The target was a bacterial plasmid maintenance system killer protein.

Target sequence: MSERPVVLRAHRKLRLLNAASELNSLRVPPGNRLEKLVGDRAGQHSIRINDQYRICFIWTDTGPMDVEITDYH

Starting nanobody, numbered sequentially along the chain: QVQLQESGGGLVQPGSSLRLSCAASGFPFFLYDMHWVRQAPGKGPEWVSIIRMDPDTINYATSVKGRFSISRDNPSKTLYLQMNSLRPEDSAVYYCARLPNLGGYPDIESLLKYRGQGTQVTVSS

Folding the sequences together gives this model.
């Protein structure tokens, strides 16, 4: 029950990611908090699902690849 | 560090039932589709079933439809496979599995990358 809103938000964010024509499109809405990742995830970007979860991906000339949902902590 | 650990296999007679379990950790279980895959001796691996992160979406291989039931318990991060009316051709090592990446087509090779050690099911008289 308490997980359903997070699942729905994750679906919505994944649809937004798949529909993006360019990386900078993902800066809208600003709640996406588009970030370029560093360290062990260098070469990846992320957009936020909520305070706990994010979608990580590699942006390529054909779109997002290696899409993964991770916990911030 | 994605971790999956299957259990519940055994040696049973034809017509018997078994319930397999898979304990998951190291990833947000409730946000991933989960699969069962099996591999019989001398055969290639075979996809068995999927339960999506929206649990109203479940599919089975035609060879097990009507006999097997997949389910999940997200609070305990556990995936289940209830196997009824077992037949000798169901004998295999059973793996629970997750795709490495979201949005990809679930092919058998990708499913074998994130799986547990497996649990042996043997159906024999």
């Amino acid at each position: 029950m308490s997980e359903r809103p997070v699942v729905l938000r994750a679906h919505r964010k994944l649809r937004l990611l798949n529909a993006a024509s360019e990386l900078n499109s993902l800066r809208v809405p600003p709640g996406n908090r588009l970030e370029k990742l560093v360290g062990d995830r260098a070469g990846q970007h992320s957009i936020r699902i909520n305070d706990q979860y994010r979608i990580c991906f590699i942006w390529t000339d054909t779109g997002p690849m290696d899409v993964e949902i991770t916990d911030y902590h | 560090q994605v971790q999956l650990q299957e259990s519940g296999g055994g040696l049973v007679q034809p017509g018997s039932s078994l319930r397999l379990s898979c304990a998951a950790s190291g990833f947000p279980f409730f946000l991933y589709d989960m699969h069962w895959v099996r591999q019989a001796p001398g055969k290639g691996p075979e996809w068995v079933s999927i339960i999506r992160m929206d649990p109203d979406t479940i599919n089975y291989a035609t060879s097990v439809k009507g006999r097997f039931s997949i389910s999940r318990d997200n609070p305990s991060k556990t995936l289940y496979l209830q196997m009824n009316s077992l037949r000798p051709e169901d004998s295999a090592v059973y793996y629970c599995a997750r795709l490495p990446n979201l949005g990809g087509y679930p092919d058998i090779e990708s499913l074998l990358k994130y799986r547990g050690q497996g649990t042996q099911v043997t159906v024999s008289s």

Every structure and every effect on binding described here was predicted computationally, and none was measured.

For this binder, P100F in CDR3 was predicted to help binding greatly. The proline had made no stable contact, whereas the phenylalanine lay against target residues L14, V67, E68 and I69, probably covering a largely hydrophobic patch. Binder L102 gave up its backbone hydrogen bond to target V67 and reached target N18, while target D66 exchanged its contact with binder N101 for a salt bridge with binder K113. This mutant became the template, the design on which further edits were made.

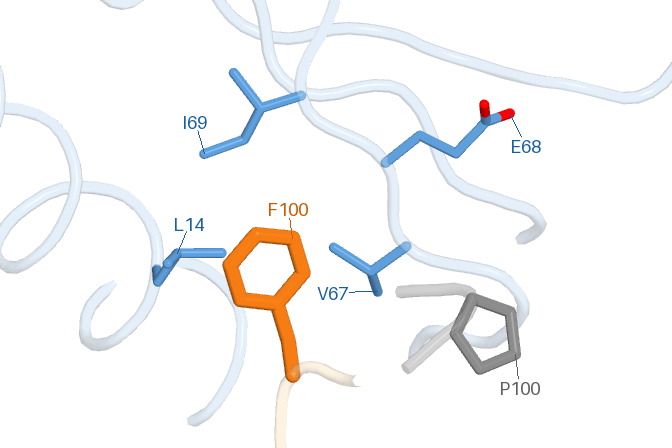
P100F beside target L14, V67, E68 and I69, with the old binder laid onto the new pose, the old side chain in gray, the new one in orange and target residues in blue. Only one of the repeated predictions is pictured each time, with dashes for its possible hydrogen bonds; the text follows the consensus of the predictions, so the two can differ.

The affinity of the mutant carrying F100Y and L102H was estimated to be lower than that of the template. Y100 kept target L14 and V67 but lost E68 and I69, and H102 retained only target N18, losing L14 and V67. Added polarity may have suited this nonpolar surface poorly, although the two CDR3 edits could not be judged separately. Neither was kept.

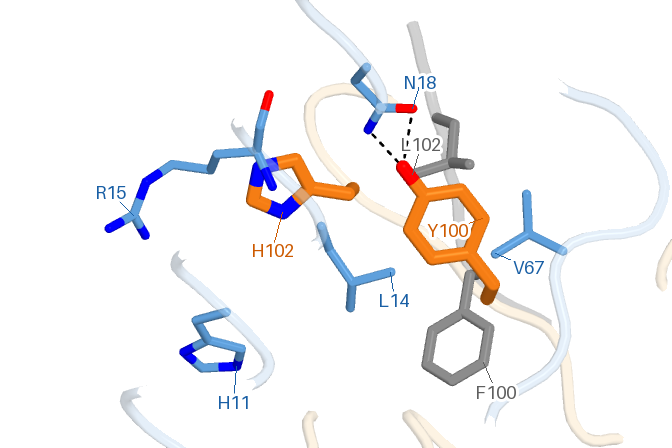
F100Y and L102H near target H11, L14, R15, N18 and V67, with the old binder laid onto the new pose.

Next came D33W in CDR1 and G104R in CDR3, which together improved modelled binding. Neither original residue had engaged the target consistently. W33 now rested against target L14, and R104 grazed target T62, P64 and M65. Binder Y114 gained a hydrogen bond to target E68, while binder D54 lost a salt bridge to target R4. Further burial of L14 was a plausible benefit, but neither edit could be credited alone. Both entered the template.

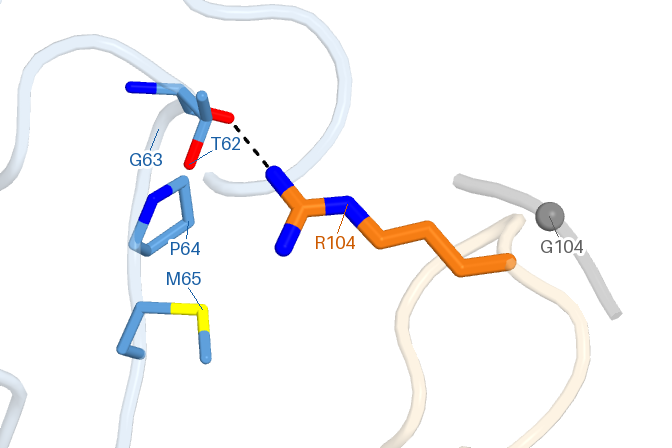
G104R with target T62, G63, P64 and M65.

With L31V and K113Y included, the binder was expected to fall far short of the template, and the pair was dropped. In CDR1, L31 had touched target V6, V7, Y53 and I69, of which the shorter valine reached only V7 and I69. In CDR3, Y113 offered no lasting contact in place of the salt bridge to target D66, and binder Y114 lost its hydrogen bond. Either the reduced packing or the lost polar contacts could have been responsible.

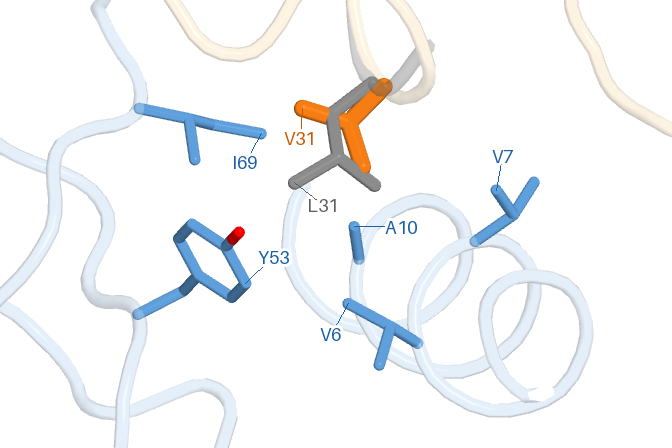
L31V among target V6, V7, A10, Y53 and I69.

In this binder, F30Y combined with P55S hindered predicted binding and was not retained. F30 in CDR1 had lain against target E3, V6, V7 and Y53, but tyrosine kept only E3 and V7. Position 55 in CDR2 made no persistent contact with either side chain. The contacts suggested a poorly accommodated hydroxyl at position 30, though losing the proline might also have loosened CDR2.

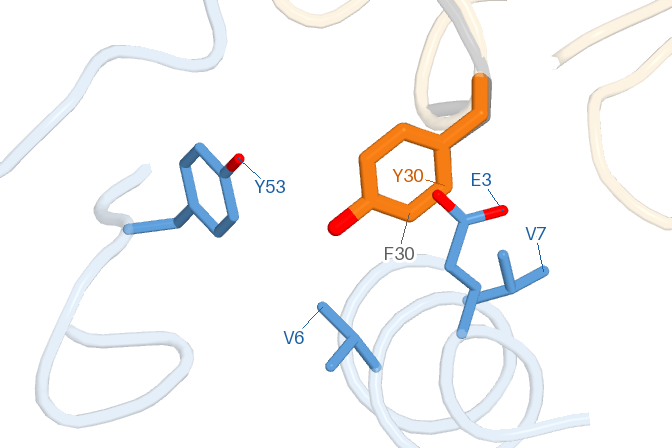
F30Y with target E3, V6, V7 and Y53.

The Y105F mutant's affinity was estimated to be close to that of the template, which stayed unchanged. Neither ring at this CDR3 position held a contact with the target, so removing the hydroxyl presumably mattered little.

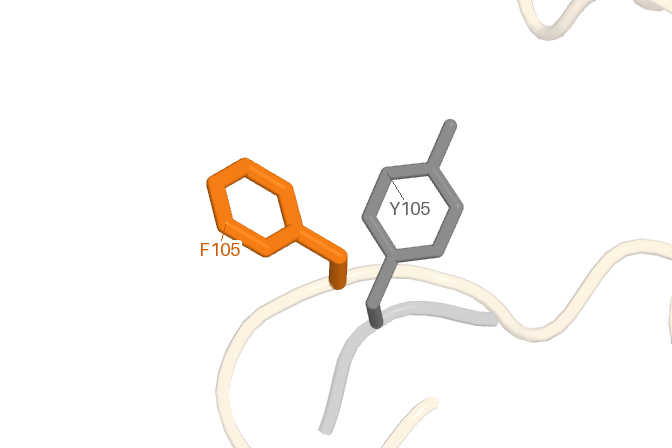
Y105F, with no target residue near enough to be drawn.

The CDR3 edits F100P and R104P, taken together, sharply worsened computed binding and were discarded. Of the phenylalanine's target partners, P100 kept only V67, and P104 lost the arginine's light touch on the target loop around P64. Binder W33 also parted from target L14, and binder Y114 from target E68. The result agreed with the earlier gain from phenylalanine, although a second proline may have added its own strain.

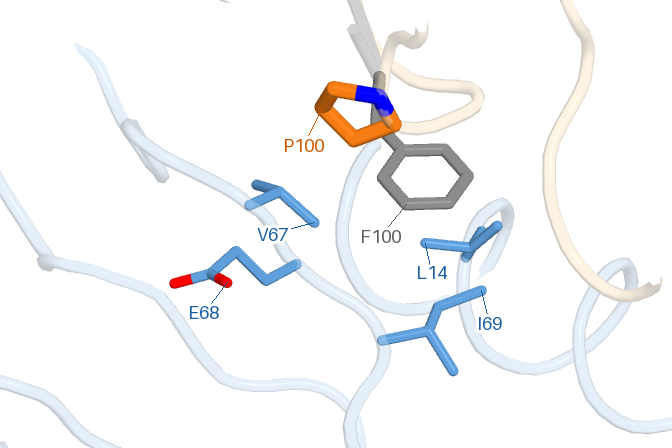
F100P with target L14, V67, E68 and I69.

When it carried Y32W and F100Y, the binder was predicted to underperform the template by a wide margin. In CDR1, Y32 had both leaned on target I69 and hydrogen-bonded to its backbone, whereas tryptophan did neither and met target E68 instead. Binder Y114 lost its bond to E68. Because Y100 this time preserved all of the phenylalanine's partners, suspicion fell on position 32, though burying a hydroxyl at position 100 could also have been costly. Both edits were set aside.

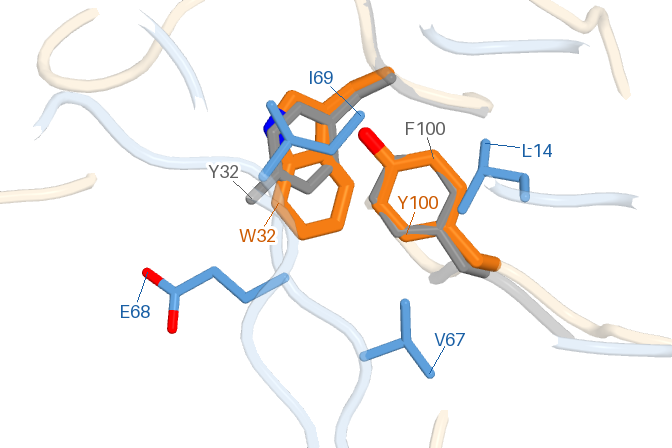
Y32W and F100Y near target L14, V67, E68 and I69.

For this binder, F30N alone was computed to hinder binding severely, so F30 stayed. Asparagine remained against target E3 and formed a hydrogen bond to it, but no longer reached V6, V7 or Y53. The disturbance extended to CDR3, where L102 lost target L14 and K113 lost its salt bridge. A new hydrogen bond apparently could not repay the loss of an aromatic ring between the target's helix and strand.

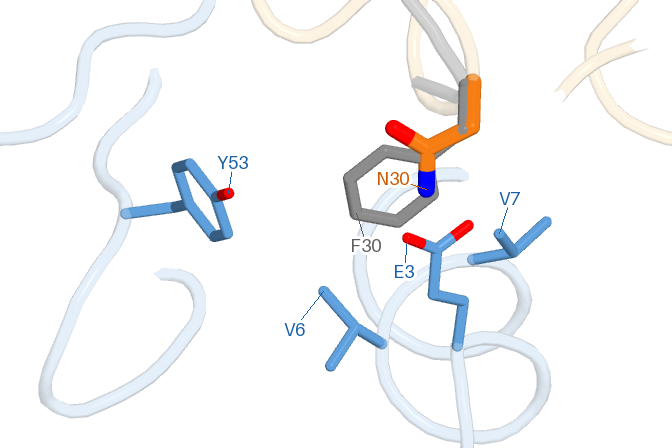
F30N with target E3, V6, V7 and Y53.

The affinity of the mutant pairing F30N with Y32F was estimated to be far below the template's, and it too was rejected. The binder could not be placed reliably on the target, so no new contacts could be interpreted. Chemically, the pair removed both the ring at position 30 and the hydroxyl available for bonding to the backbone of target I69. Since F30N was already damaging alone, the cost of Y32F remained unknown.

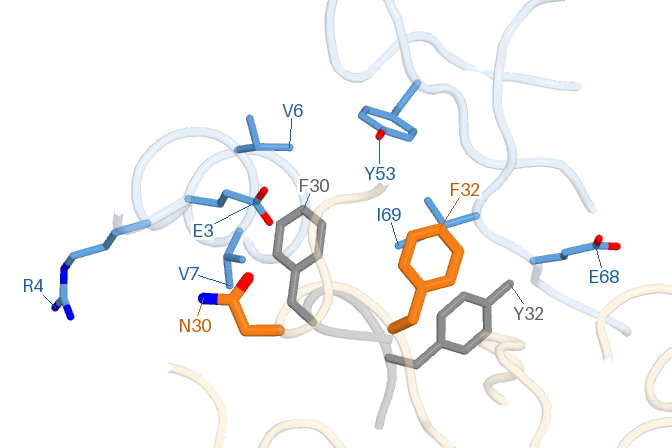
F30N and Y32F with target E3, R4, V6, V7, Y53, E68 and I69.

Then came T57E in CDR2, which left predicted binding about where it was and was not adopted. Threonine had made no regular contact, and the longer glutamate only brushed target H11, probably too lightly to matter.

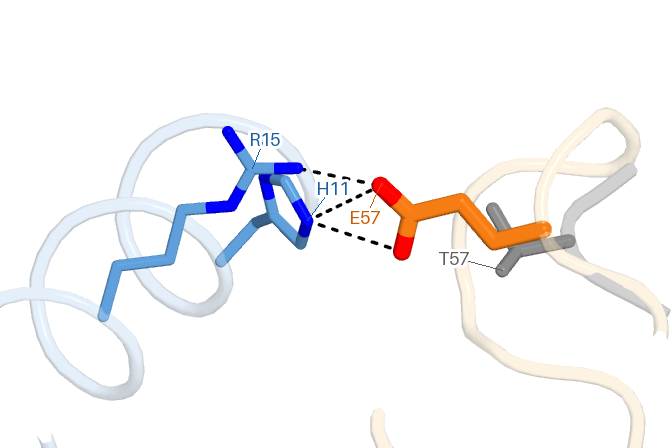
T57E near target H11 and R15.

With D54I and T57E both included, the binder was expected to outbind the template. D54 in CDR2 had only skimmed target V7, whereas isoleucine settled against target H11, which E57 again just brushed. Neighbouring binder M53 gained target L14, and the bond from binder Y114 to target E68 disappeared, suggesting that it was dispensable. As T57E alone had been neutral, the gain probably came from placing a nonpolar residue at position 54 against the helix, though cooperation between the edits was possible. Both joined the template.

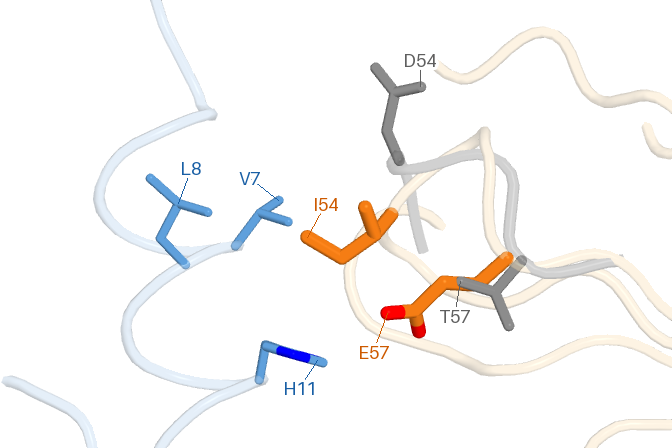
D54I and T57E with target V7, L8 and H11.

In this binder, F100I together with L102S strongly hindered modelled binding, and neither was carried forward. I100 touched the same target residues as phenylalanine. L102, however, had spanned target L14, L17, N18 and V67, and serine replaced all that packing with a backbone hydrogen bond to N18. In CDR2, M53 lost target L14 and I54 lost target H11. Reduced hydrophobic bulk was the likely cause, but its division between the two positions was unresolved.

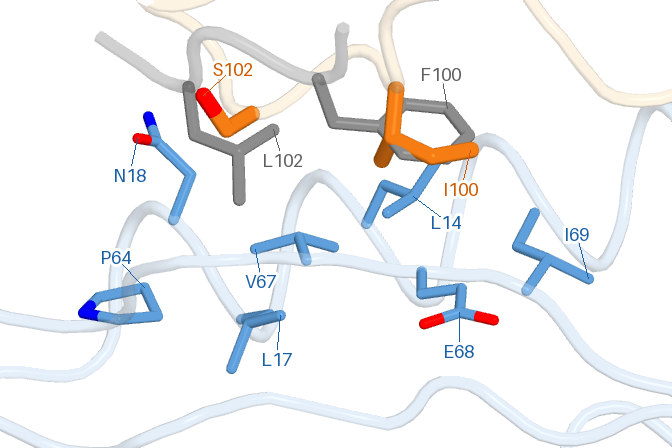
F100I and L102S among target L14, L17, N18, P64, V67, E68 and I69.

The F100P single mutant's affinity was estimated to be much lower than that of the template, which kept F100. Proline still touched target L14, V67 and I69, though not E68. Binder I54 shifted from target H11 to L8, binder M53 lost target L14, and binder L102 lost target L17. This reversion isolated position 100 and suggested that the large ring both filled the site more completely and helped to seat the other contacting residues.

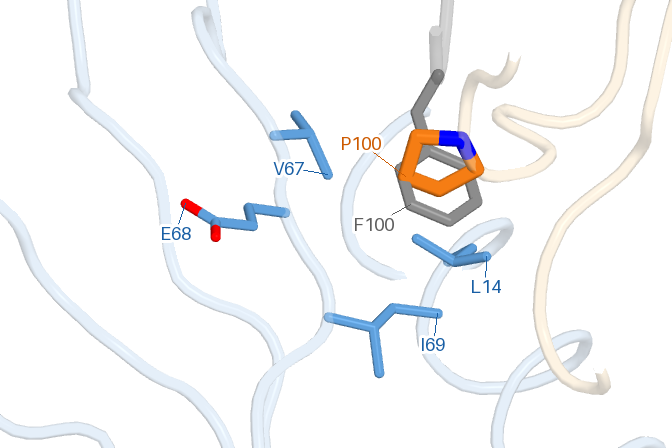
F100P beside target L14, V67, E68 and I69.

Y32F was also combined with F100K, a pairing that greatly worsened predicted binding and was abandoned. No dependable bound arrangement emerged, so contacts could not explain the result. The edits removed the Y32 hydroxyl and put a charge where F100 had met target L14, V67 and I69, and either change might have been unfavorable.

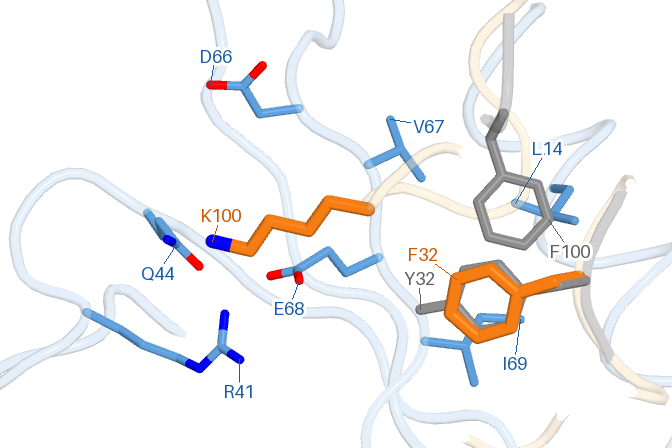
Y32F and F100K laid onto the earlier design's pose, with target L14, R41, Q44, D66, V67, E68 and I69.

With K113R in CDR3, the binder was expected to track the template closely. Lysine by now made only glancing contact with target D66, whereas arginine formed a salt bridge with it, and binder G103 gained a backbone hydrogen bond to target N18. These polar additions brought no clear benefit, perhaps because they competed with water, and the edit was not kept.

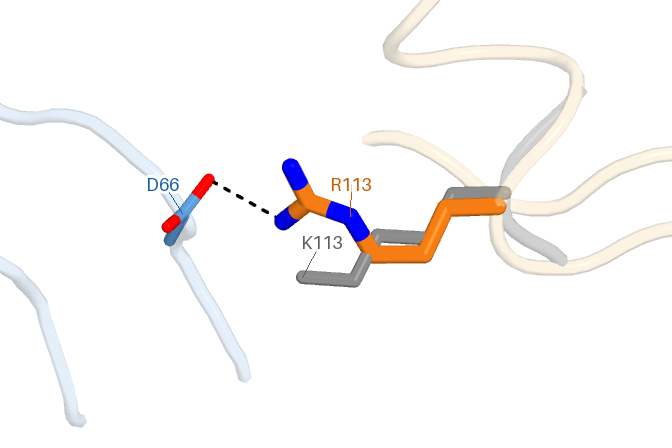
K113R with target D66.

The best design overall carried D33W, D54I, T57E, P100F and G104R. It was predicted to bind far better than the starting nanobody, with a confidently modelled interface.

Final sequence: QVQLQESGGGLVQPGSSLRLSCAASGFPFFLYWMHWVRQAPGKGPEWVSIIRMIPDEINYATSVKGRFSISRDNPSKTLYLQMNSLRPEDSAVYYCARLFNLGRYPDIESLLKYRGQGTQVTVSS

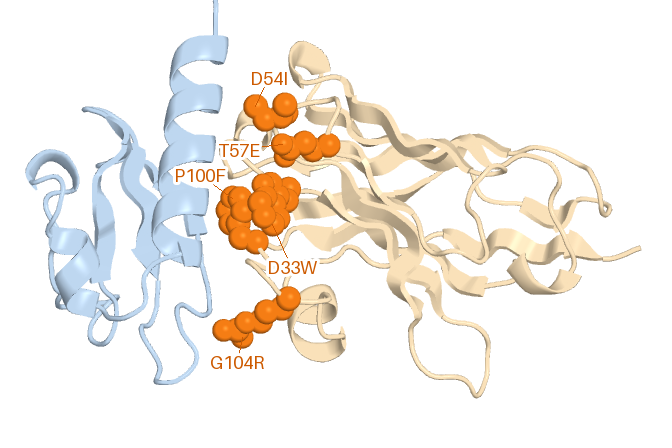
The whole final complex, with the target in pale blue, the binder in pale orange and side chains that differ from the start as orange spheres.

The predictions favored a binder that covered the target's helical surface from V6 to N18, together with Y53, V67 and I69, using bulky nonpolar side chains. The firmest evidence, from single edits, supported phenylalanine at binder position 100, against target L14 and V67 to I69, and at binder position 30, against target E3, V7 and Y53. Paired edits gave less direct support for leucine at binder positions 31 and 102, for tyrosine at 32 with its hydrogen bond to the backbone of target I69, and for isoleucine at 54, beside binder M53 on the target helix. Binder W33 and R104 were favored as a pair, although neither was among the final design's main contacts. Binder R98 formed a salt bridge with target E68 in that design but was never varied.

Edits at binder positions 57, 105 and 113 made little predicted difference when tried alone. What the predictions disfavored were mutants with smaller or more polar side chains at binder positions 30, 31, 100 or 102, or without the tyrosine at 32, even when a new hydrogen bond appeared in exchange for the lost packing.